# Reshaping a nanobody against Ribonuclease VapC

The target, Ribonuclease VapC from a Geodermatophilaceae bacterium: MRGLLDTSVFVGREAGRAVDELPDEAALSVITLAELTLGVRMAEQRGDSDLAGLRQATLDAVAVTFDVLAVDRQIASVCAAIRAGGRARNLRFGPFDSLIAATAVVHGLPLYTQDTQFSDMVGVQTRLI

The starting nanobody: EVQLVESGGGLVRAGGSLRLSCAASLRNLSFLPFAVGWFRQDPGKEREFVAAILLLKSKTSYPDSVKGRFTISKDNARNAVYLQMNNLKPEDTAVYYCAVSNSLSRDPEDYAYWGQGTQVTVSS

Predicted starting complex, target first:
Amino acid sequence: MRGLLDTSVFVGREAGRAVDELPDEAALSVITLAELTLGVRMAEQRGDSDLAGLRQATLDAVAVTFDVLAVDRQIASVCAAIRAGGRARNLRFGPFDSLIAATAVVHGLPLYTQDTQFSDMVGVQTRLI
Amino acid sequence: EVQLVESGGGLVRAGGSLRLSCAASLRNLSFLPFAVGWFRQDPGKEREFVAAILLLKSKTSYPDSVKGRFTISKDNARNAVYLQMNNLKPEDTAVYYCAVSNSLSRDPEDYAYWGQGTQVTVSS
């Protein structure tokens, strides 16, 4: 079925392992593109030309191949609700992760991630992979 | 850019076997949530879905026309996807293409980074 992939599915997979819990059709948040782009820039700044090249090729392929969902006013509002709910429980959710989660919530999509933090976000259908 | 190169085509008698290879320039492709699909095309016809594999899940899809005869697989070490074609029939004659998508879609419009193709000819 359809699902939203978190950035963690793409990051650090240069050595990779099999993952059994993936959606049949995937979408991404535009925030994931921002984070992948940051990964390219960080590798460039470190002078790691091989890694920067690999990350750039990955980013290019992802941008062409996946449905990329924008952030709108509704997603912004849900993001704020997730973060406020977390703070009431002494949990600090980062803004990028919260925007990705809010995108999943607004679009009614399960969120596929390697990051257990998303399981703490109320309203998010988290699929740990 | 991602480049895909097909190989392994050729002329074979009916009942024979061939293994096609799809090599990708993106060396970590097998570790990313992409699918690779094989399509074939007769002159003057639209591309026909043959097989797909969702690389991280190793989940596969085949149409009835090739099910049981064709097997799609991957080799992470070689960063390649294979199509093993057994019990070939003259109607399997076509140019075979590989391509990348985000799903096991059977619709060629959902695929990108198409290779140049490799000819498979099955003689009687």

The site combines hydrophobic target residues, including F10, L54, V62 and F66, with an acidic edge at D24 and E25. The nanobody's binding loops divide this surface: CDR1 covers the hydrophobic patch, CDR2 meets target L22 and D24, and CDR3 lies around target T65. Numbering is sequential along each chain.

All structures and outcomes here are computed rather than measured, so every verdict on binding is a prediction. Each design applies swaps to the parent, the best binder so far.

## L to F at position 32, F to Y at 34, S to V at 101

Only designs that improve binding fit the budget. Does this one qualify? It doesn't; predicted binding drops sharply.

In the parent, binder L32 touches target F10 and T58, F34 nestles against A61, V62, T65 and F66, and S101 grazes T65. Tyrosine's hydroxyl may suit that largely nonpolar patch poorly, but no reliable structure emerges to check this.

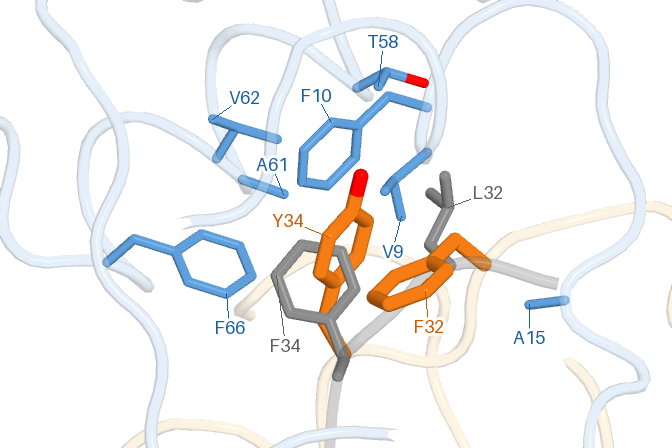
Swaps at 32 and 34 near target F10, V62 and F66, with old side chains gray, new ones orange and target residues blue. Only one of the repeated predictions is pictured each time, with dashes for its possible hydrogen bonds; some don't hold up in repeat predictions, and the text doesn't count them.

## F to M at position 31, K to R at 59, L to F at 104

Are these swaps affinity-enhancing, affinity-reducing or affinity-neutral? Strongly affinity-reducing, by prediction.

Binder F31 hydrogen-bonds through its backbone to target R13, while K59 forms a salt bridge with target D24, which L104 only brushes. Arginine keeps the charge, and the new complex is too uncertain to explain the loss.

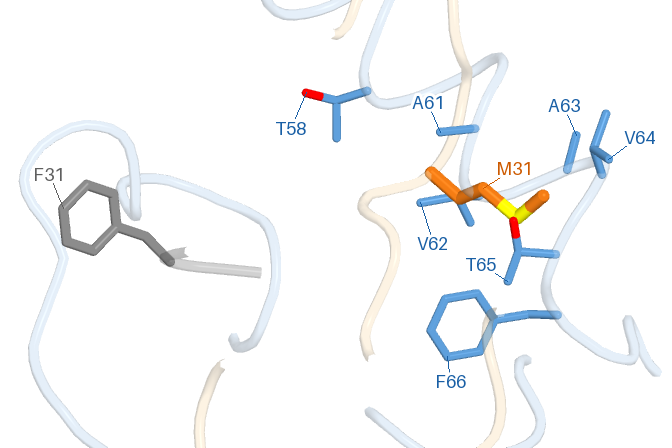
F to M at position 31, overlaid on the parent's pose, with target T58, V62 and F66.

## N to T at position 28, F to Y at 31

True or false: this design binds less well than the parent? False; it is predicted to bind better, and becomes the parent.

Binder T28 keeps asparagine's contact with target L54 and adds a hydrogen bond to T58. Binder Y31 gives up target R13 and G16, merely skimming L22. Elsewhere, binder R27 loses its salt bridge to target D50, L32 leaves T58, and P33 trades V9 for A26. The new hydrogen bond may outweigh these losses, though neither swap is tested alone.

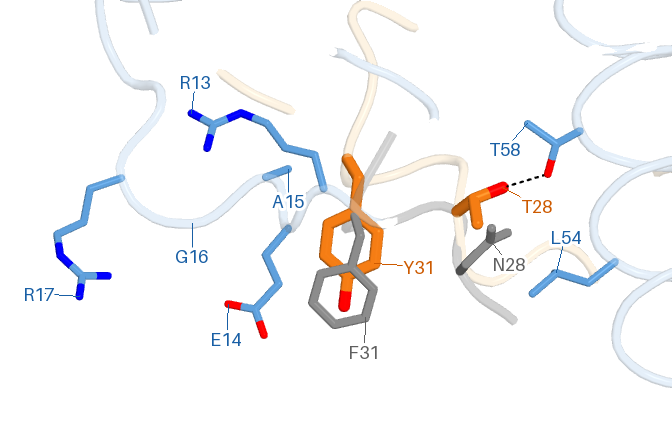
Swaps at 28 and 31, with target R13, G16, L54 and T58.

## Y to F at position 31, K to M at 57

Does this pair earn a place on a budget reserved for improvements? No; expected binding falls steeply.

Binder Y31 makes little contact, but K57 hydrogen-bonds to the backbone of target L22 and pairs with D24. Methionine cannot replace that charged amine, a plausible cause, although the design cannot be placed confidently.

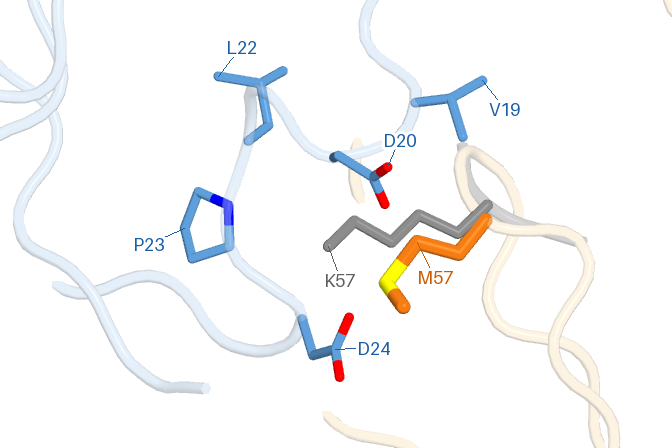
K to M at position 57, overlaid on the parent's pose beside target L22 and D24.

## T to L at position 28, F to N at 34

Enhancing, reducing or neutral for affinity? Heavily reducing, as computed.

Binder position 28 loses its hydroxyl beside target T58, and a small polar amide replaces the ring against target V62 and F66. With no dependable model, either could be responsible.

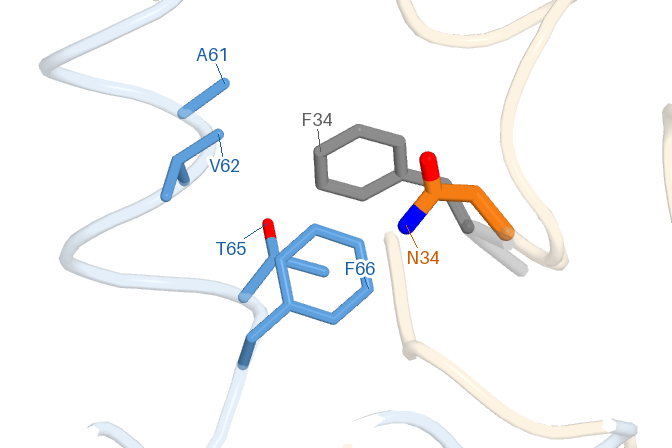
F to N at position 34, among target A61, V62, T65 and F66.

## L to F at position 32, K to S at 59, N to A at 102

True or false: these swaps weaken binding? False; predicted binding improves, and all three carry forward into the new parent.

Where binder L32 touches only target F10, F32 also reaches L36, T58, V62 and F66. Binder S59 surrenders the salt bridge to target D24. Binder A102 still rests against target T65 and F66, without asparagine's hydrogen bond to the T65 backbone, and binder P33 loses target A26.

The larger ring probably fills the hydrophobic patch well enough to repay these losses. Its effect is not isolated, however, and it also appears in the unsuccessful first design.

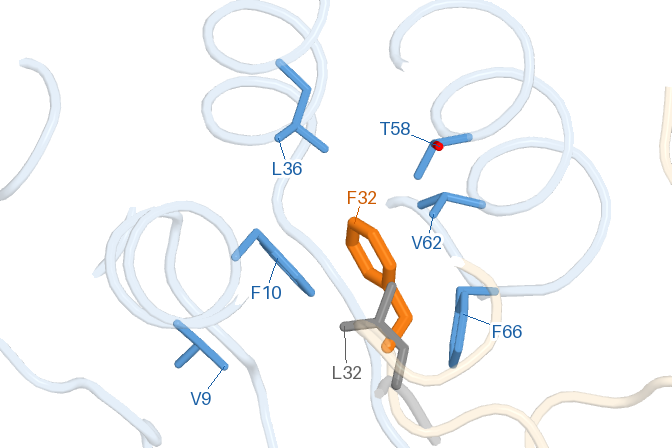
L to F at position 32, among target F10, L36, T58, V62 and F66.

## R to N at position 27, T to G at 28, A to S at 102

If only stronger binders get funded, does this one? No; modelled binding is far weaker.

Binder R27 and T28 lean on target L54, and A102 on T65 and F66. Glycine removes the side chain beside target T58 and may loosen CDR1, but the resulting arrangement is unresolved.

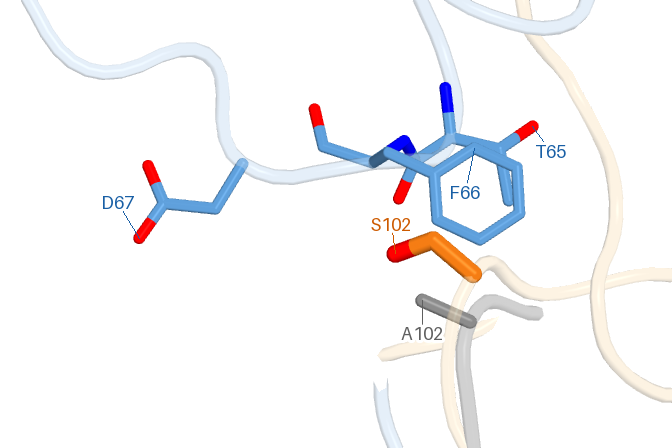
A to S at position 102, overlaid on the parent's pose near target T65 and F66.

## Y to F at position 31, K to M at 57, S to R at 59

Does this set enhance, reduce or preserve affinity? It greatly reduces predicted affinity.

In this parent, binder Y31 contacts target R13 and E14, so its hydroxyl may matter. Binder R59 offers a positive charge near target D24, yet apparently cannot make up for the other swaps, including the loss of K57. No trustworthy complex emerges.

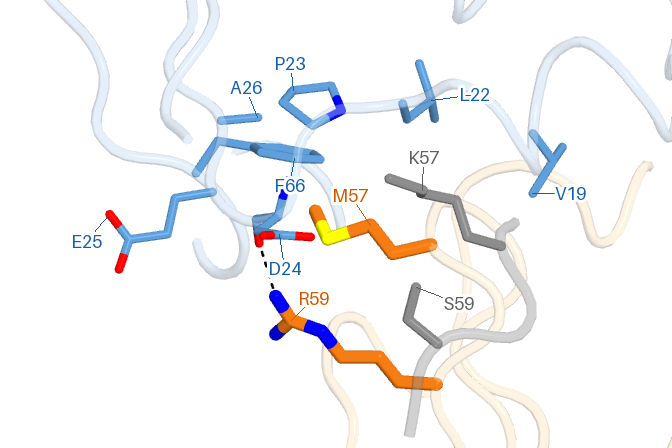
Swaps at 57 and 59, with target L22, D24 and E25.

## F to V at position 32, L to P at 54, S to N at 101

True or false: this design falls short of the parent? True, by a wide predicted margin.

Valine is probably too short to span target F10, L36 and F66 as binder F32 does. Proline may distort CDR2 where binder L54 meets target D24. Both are inferences without a settled structure.

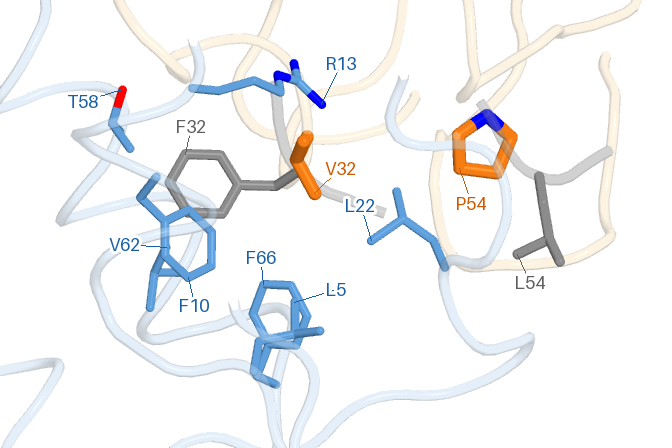
Swaps at 32 and 54, with target F10, L22, V62 and F66.

## L to F at position 26, S to D at 101, S to N at 103

Does this trio qualify as an improvement worth funding? It doesn't; computed binding plunges.

Binder L26 lies against target A57 and T58, S101 near T65, and S103 against E25. Added bulk or a poorly solvated charge could interfere, but the new contacts are unknown.

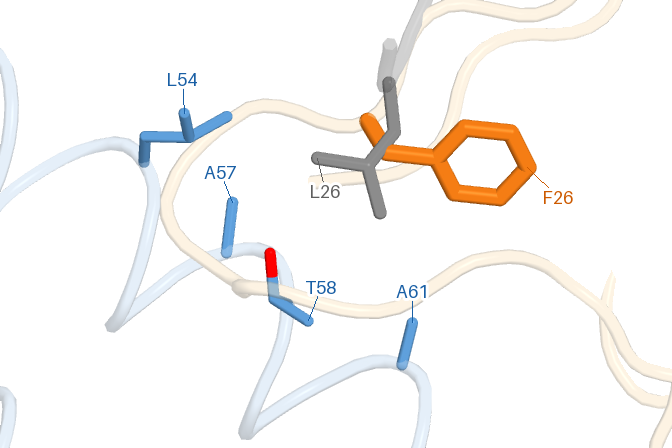
L to F at position 26, overlaid on the parent's pose beside target A57 and T58.

## L to M at position 26, S to N at 30

Which category fits: enhancing, reducing or neutral? Markedly affinity-reducing, in the prediction.

Binder M26 keeps target A57 but loses T58, while N30 preserves serine's backbone hydrogen bond to target R13. Binder R27, Y31 and F32 also lose target L54, R13 and L36, respectively, suggesting that modest swaps can unseat much of CDR1.

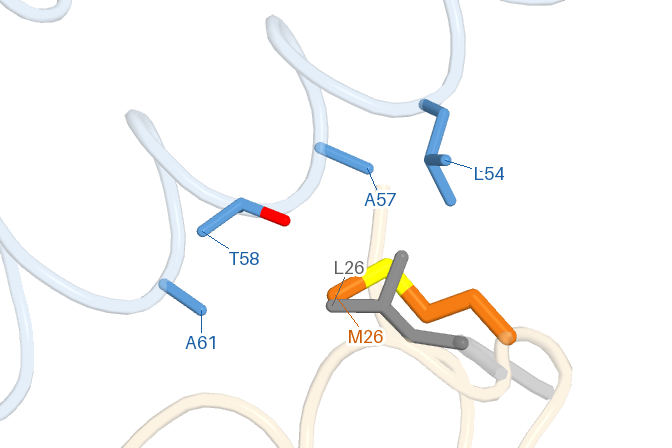
L to M at position 26, with target L54, A57 and T58.

## T to I at position 28, S to Y at 30, A to T at 102

True or false: the parent binds better? True; this design is predicted to bind far less well.

Isoleucine keeps binder T28's branching but lacks its hydroxyl beside target T58. The larger residues at 30 and 102 might crowd target R13 and T65, though no clear binding geometry results.

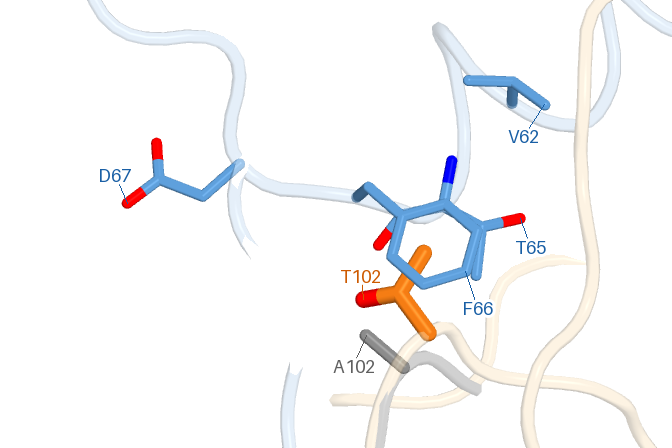
A to T at position 102, overlaid on the parent's pose near target T65 and F66.

## S to T at position 30, Y to P at 113

Would a budget for gains cover this pair? No; expected binding is much poorer.

Threonine could retain binder S30's backbone bond to target R13. Proline, however, removes the aromatic surface against target A61 and V64 and constrains CDR3, making it the likelier cause, although the design's placement is uncertain.

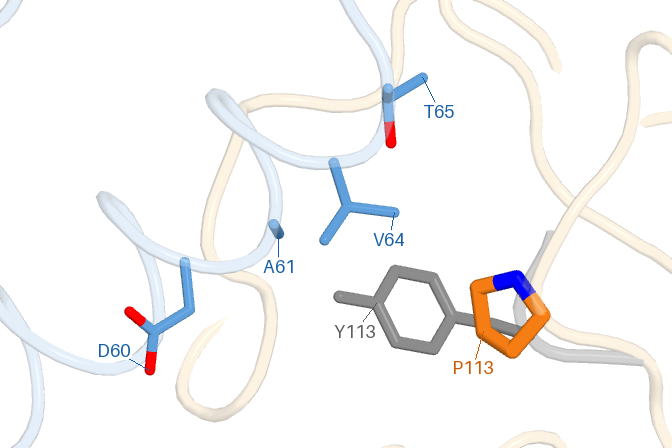
Y to P at position 113, overlaid on the parent's pose near target A61 and V64.

## R to F at position 27, P to D at 33, Y to F at 113

Is this combination affinity-enhancing, affinity-reducing or affinity-neutral? Affinity-reducing, as modelled.

Binder F113 retains target A61 and V64, but F27 loses target L54, and D33 only grazes F66 where proline meets both L5 and F66. Binder L26 loses target A57, and T28 loses L54 and T58. New contacts, from binder L29 to target L54 and binder F32 to target L28 and L59, do not compensate. A carboxylate probably suits this oily surface badly.

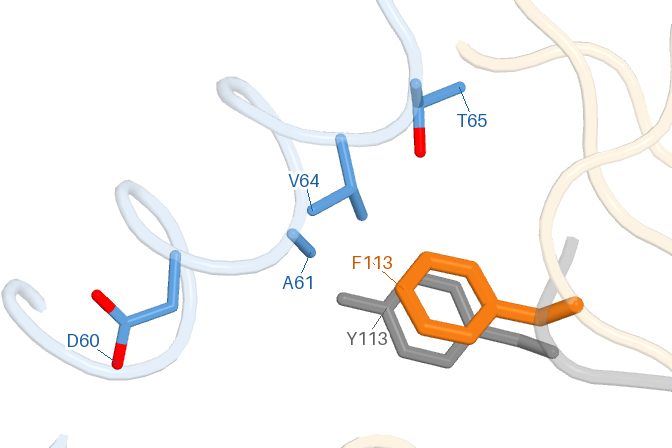
Y to F at position 113, with target D60, A61 and V64.

## P to F at position 33, F to M at 34, K to N at 57

True or false: binding no longer matches the parent's? True; it is predicted to be far weaker.

These swaps reshape the binder residues covering target L5, V62 and F66 and remove the charge facing D24. Without a credible complex, their effects cannot be separated.

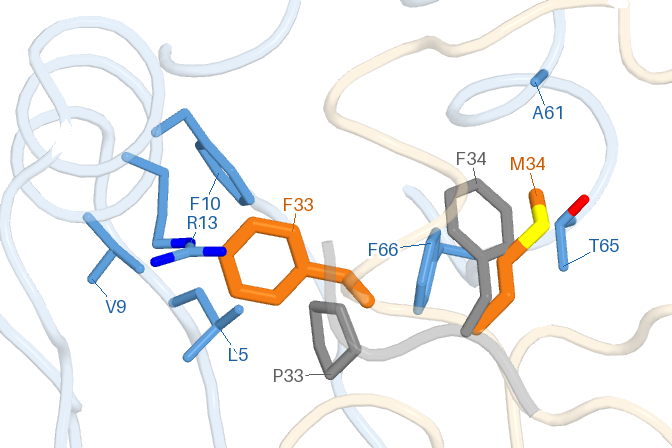
Swaps at 33 and 34, overlaid on the parent's pose with target L5, F10 and F66.

## S to G at position 30, F to L at 34

With funds only for tighter binders, does this design qualify? It doesn't; predicted binding declines severely.

Leucine is hydrophobic but may not cover target A61, V62, T65 and F66 as binder F34 does, and glycine may slacken the loop near target R13. The modelling gives no firm placement.

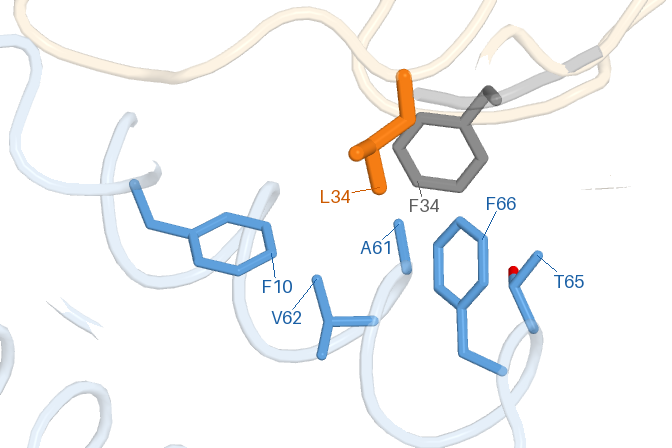
F to L at position 34, among target A61, V62, T65 and F66.

## R to H at position 27, T to L at 28

Is affinity enhanced, reduced or unchanged? Greatly reduced, by prediction.

Binder H27 loses arginine's contact with target L54. Binder L28 still touches L54 and hydrogen-bonds to target T58 through its backbone. Binder L26 loses target A57, while L56 gains R13. Keeping a hydrogen bond to T58 is apparently not enough.

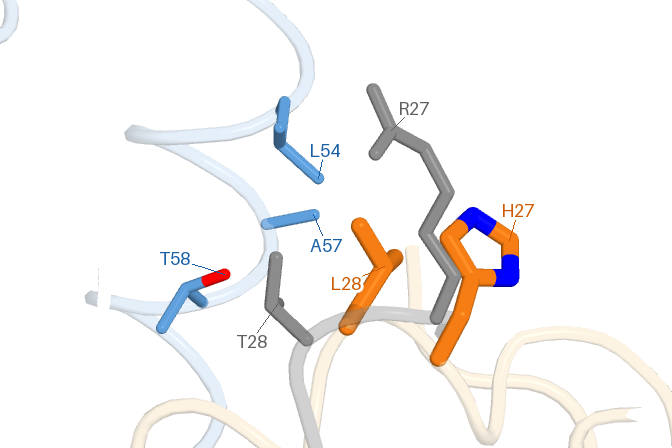
Swaps at 27 and 28, with target L54, A57 and T58.

## What this target wants

The best design overall: EVQLVESGGGLVRAGGSLRLSCAASLRTLSYFPFAVGWFRQDPGKEREFVAAILLLKSSTSYPDSVKGRFTISKDNARNAVYLQMNNLKPEDTAVYYCAVSASLSRDPEDYAYWGQGTQVTVSS

It carries N to T at position 28, F to Y at 31, L to F at 32, K to S at 59 and N to A at 102. It is predicted to bind far better than the start, with moderate confidence in the interface.

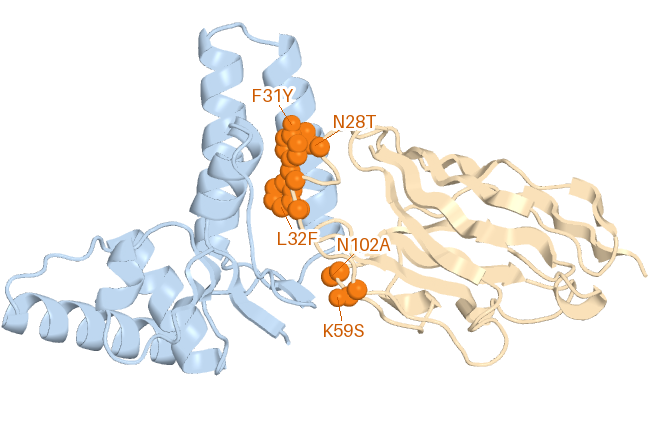
The final complex, with the target pale blue, the binder pale orange and side chains that differ from the start as orange spheres.

The predictions favor a hydrophobic CDR1 core, with binder F32, P33 and F34 over target F10, V62 and F66. Around it, they favor a small hydroxyl-bearing residue at 28 for target T58, lysine at 57 for target D24 and the L22 backbone, leucine at 26 against target A57, and an aromatic ring at 113 against target A61 and V64. The polar contacts at binder positions 59 and 102 appear expendable.

They disfavor charge within that core, shrinking or replacing its phenylalanines, neutralizing binder K57, and adding glycine or proline to the contact loops. Because every swap comes with others, these preferences remain inferences.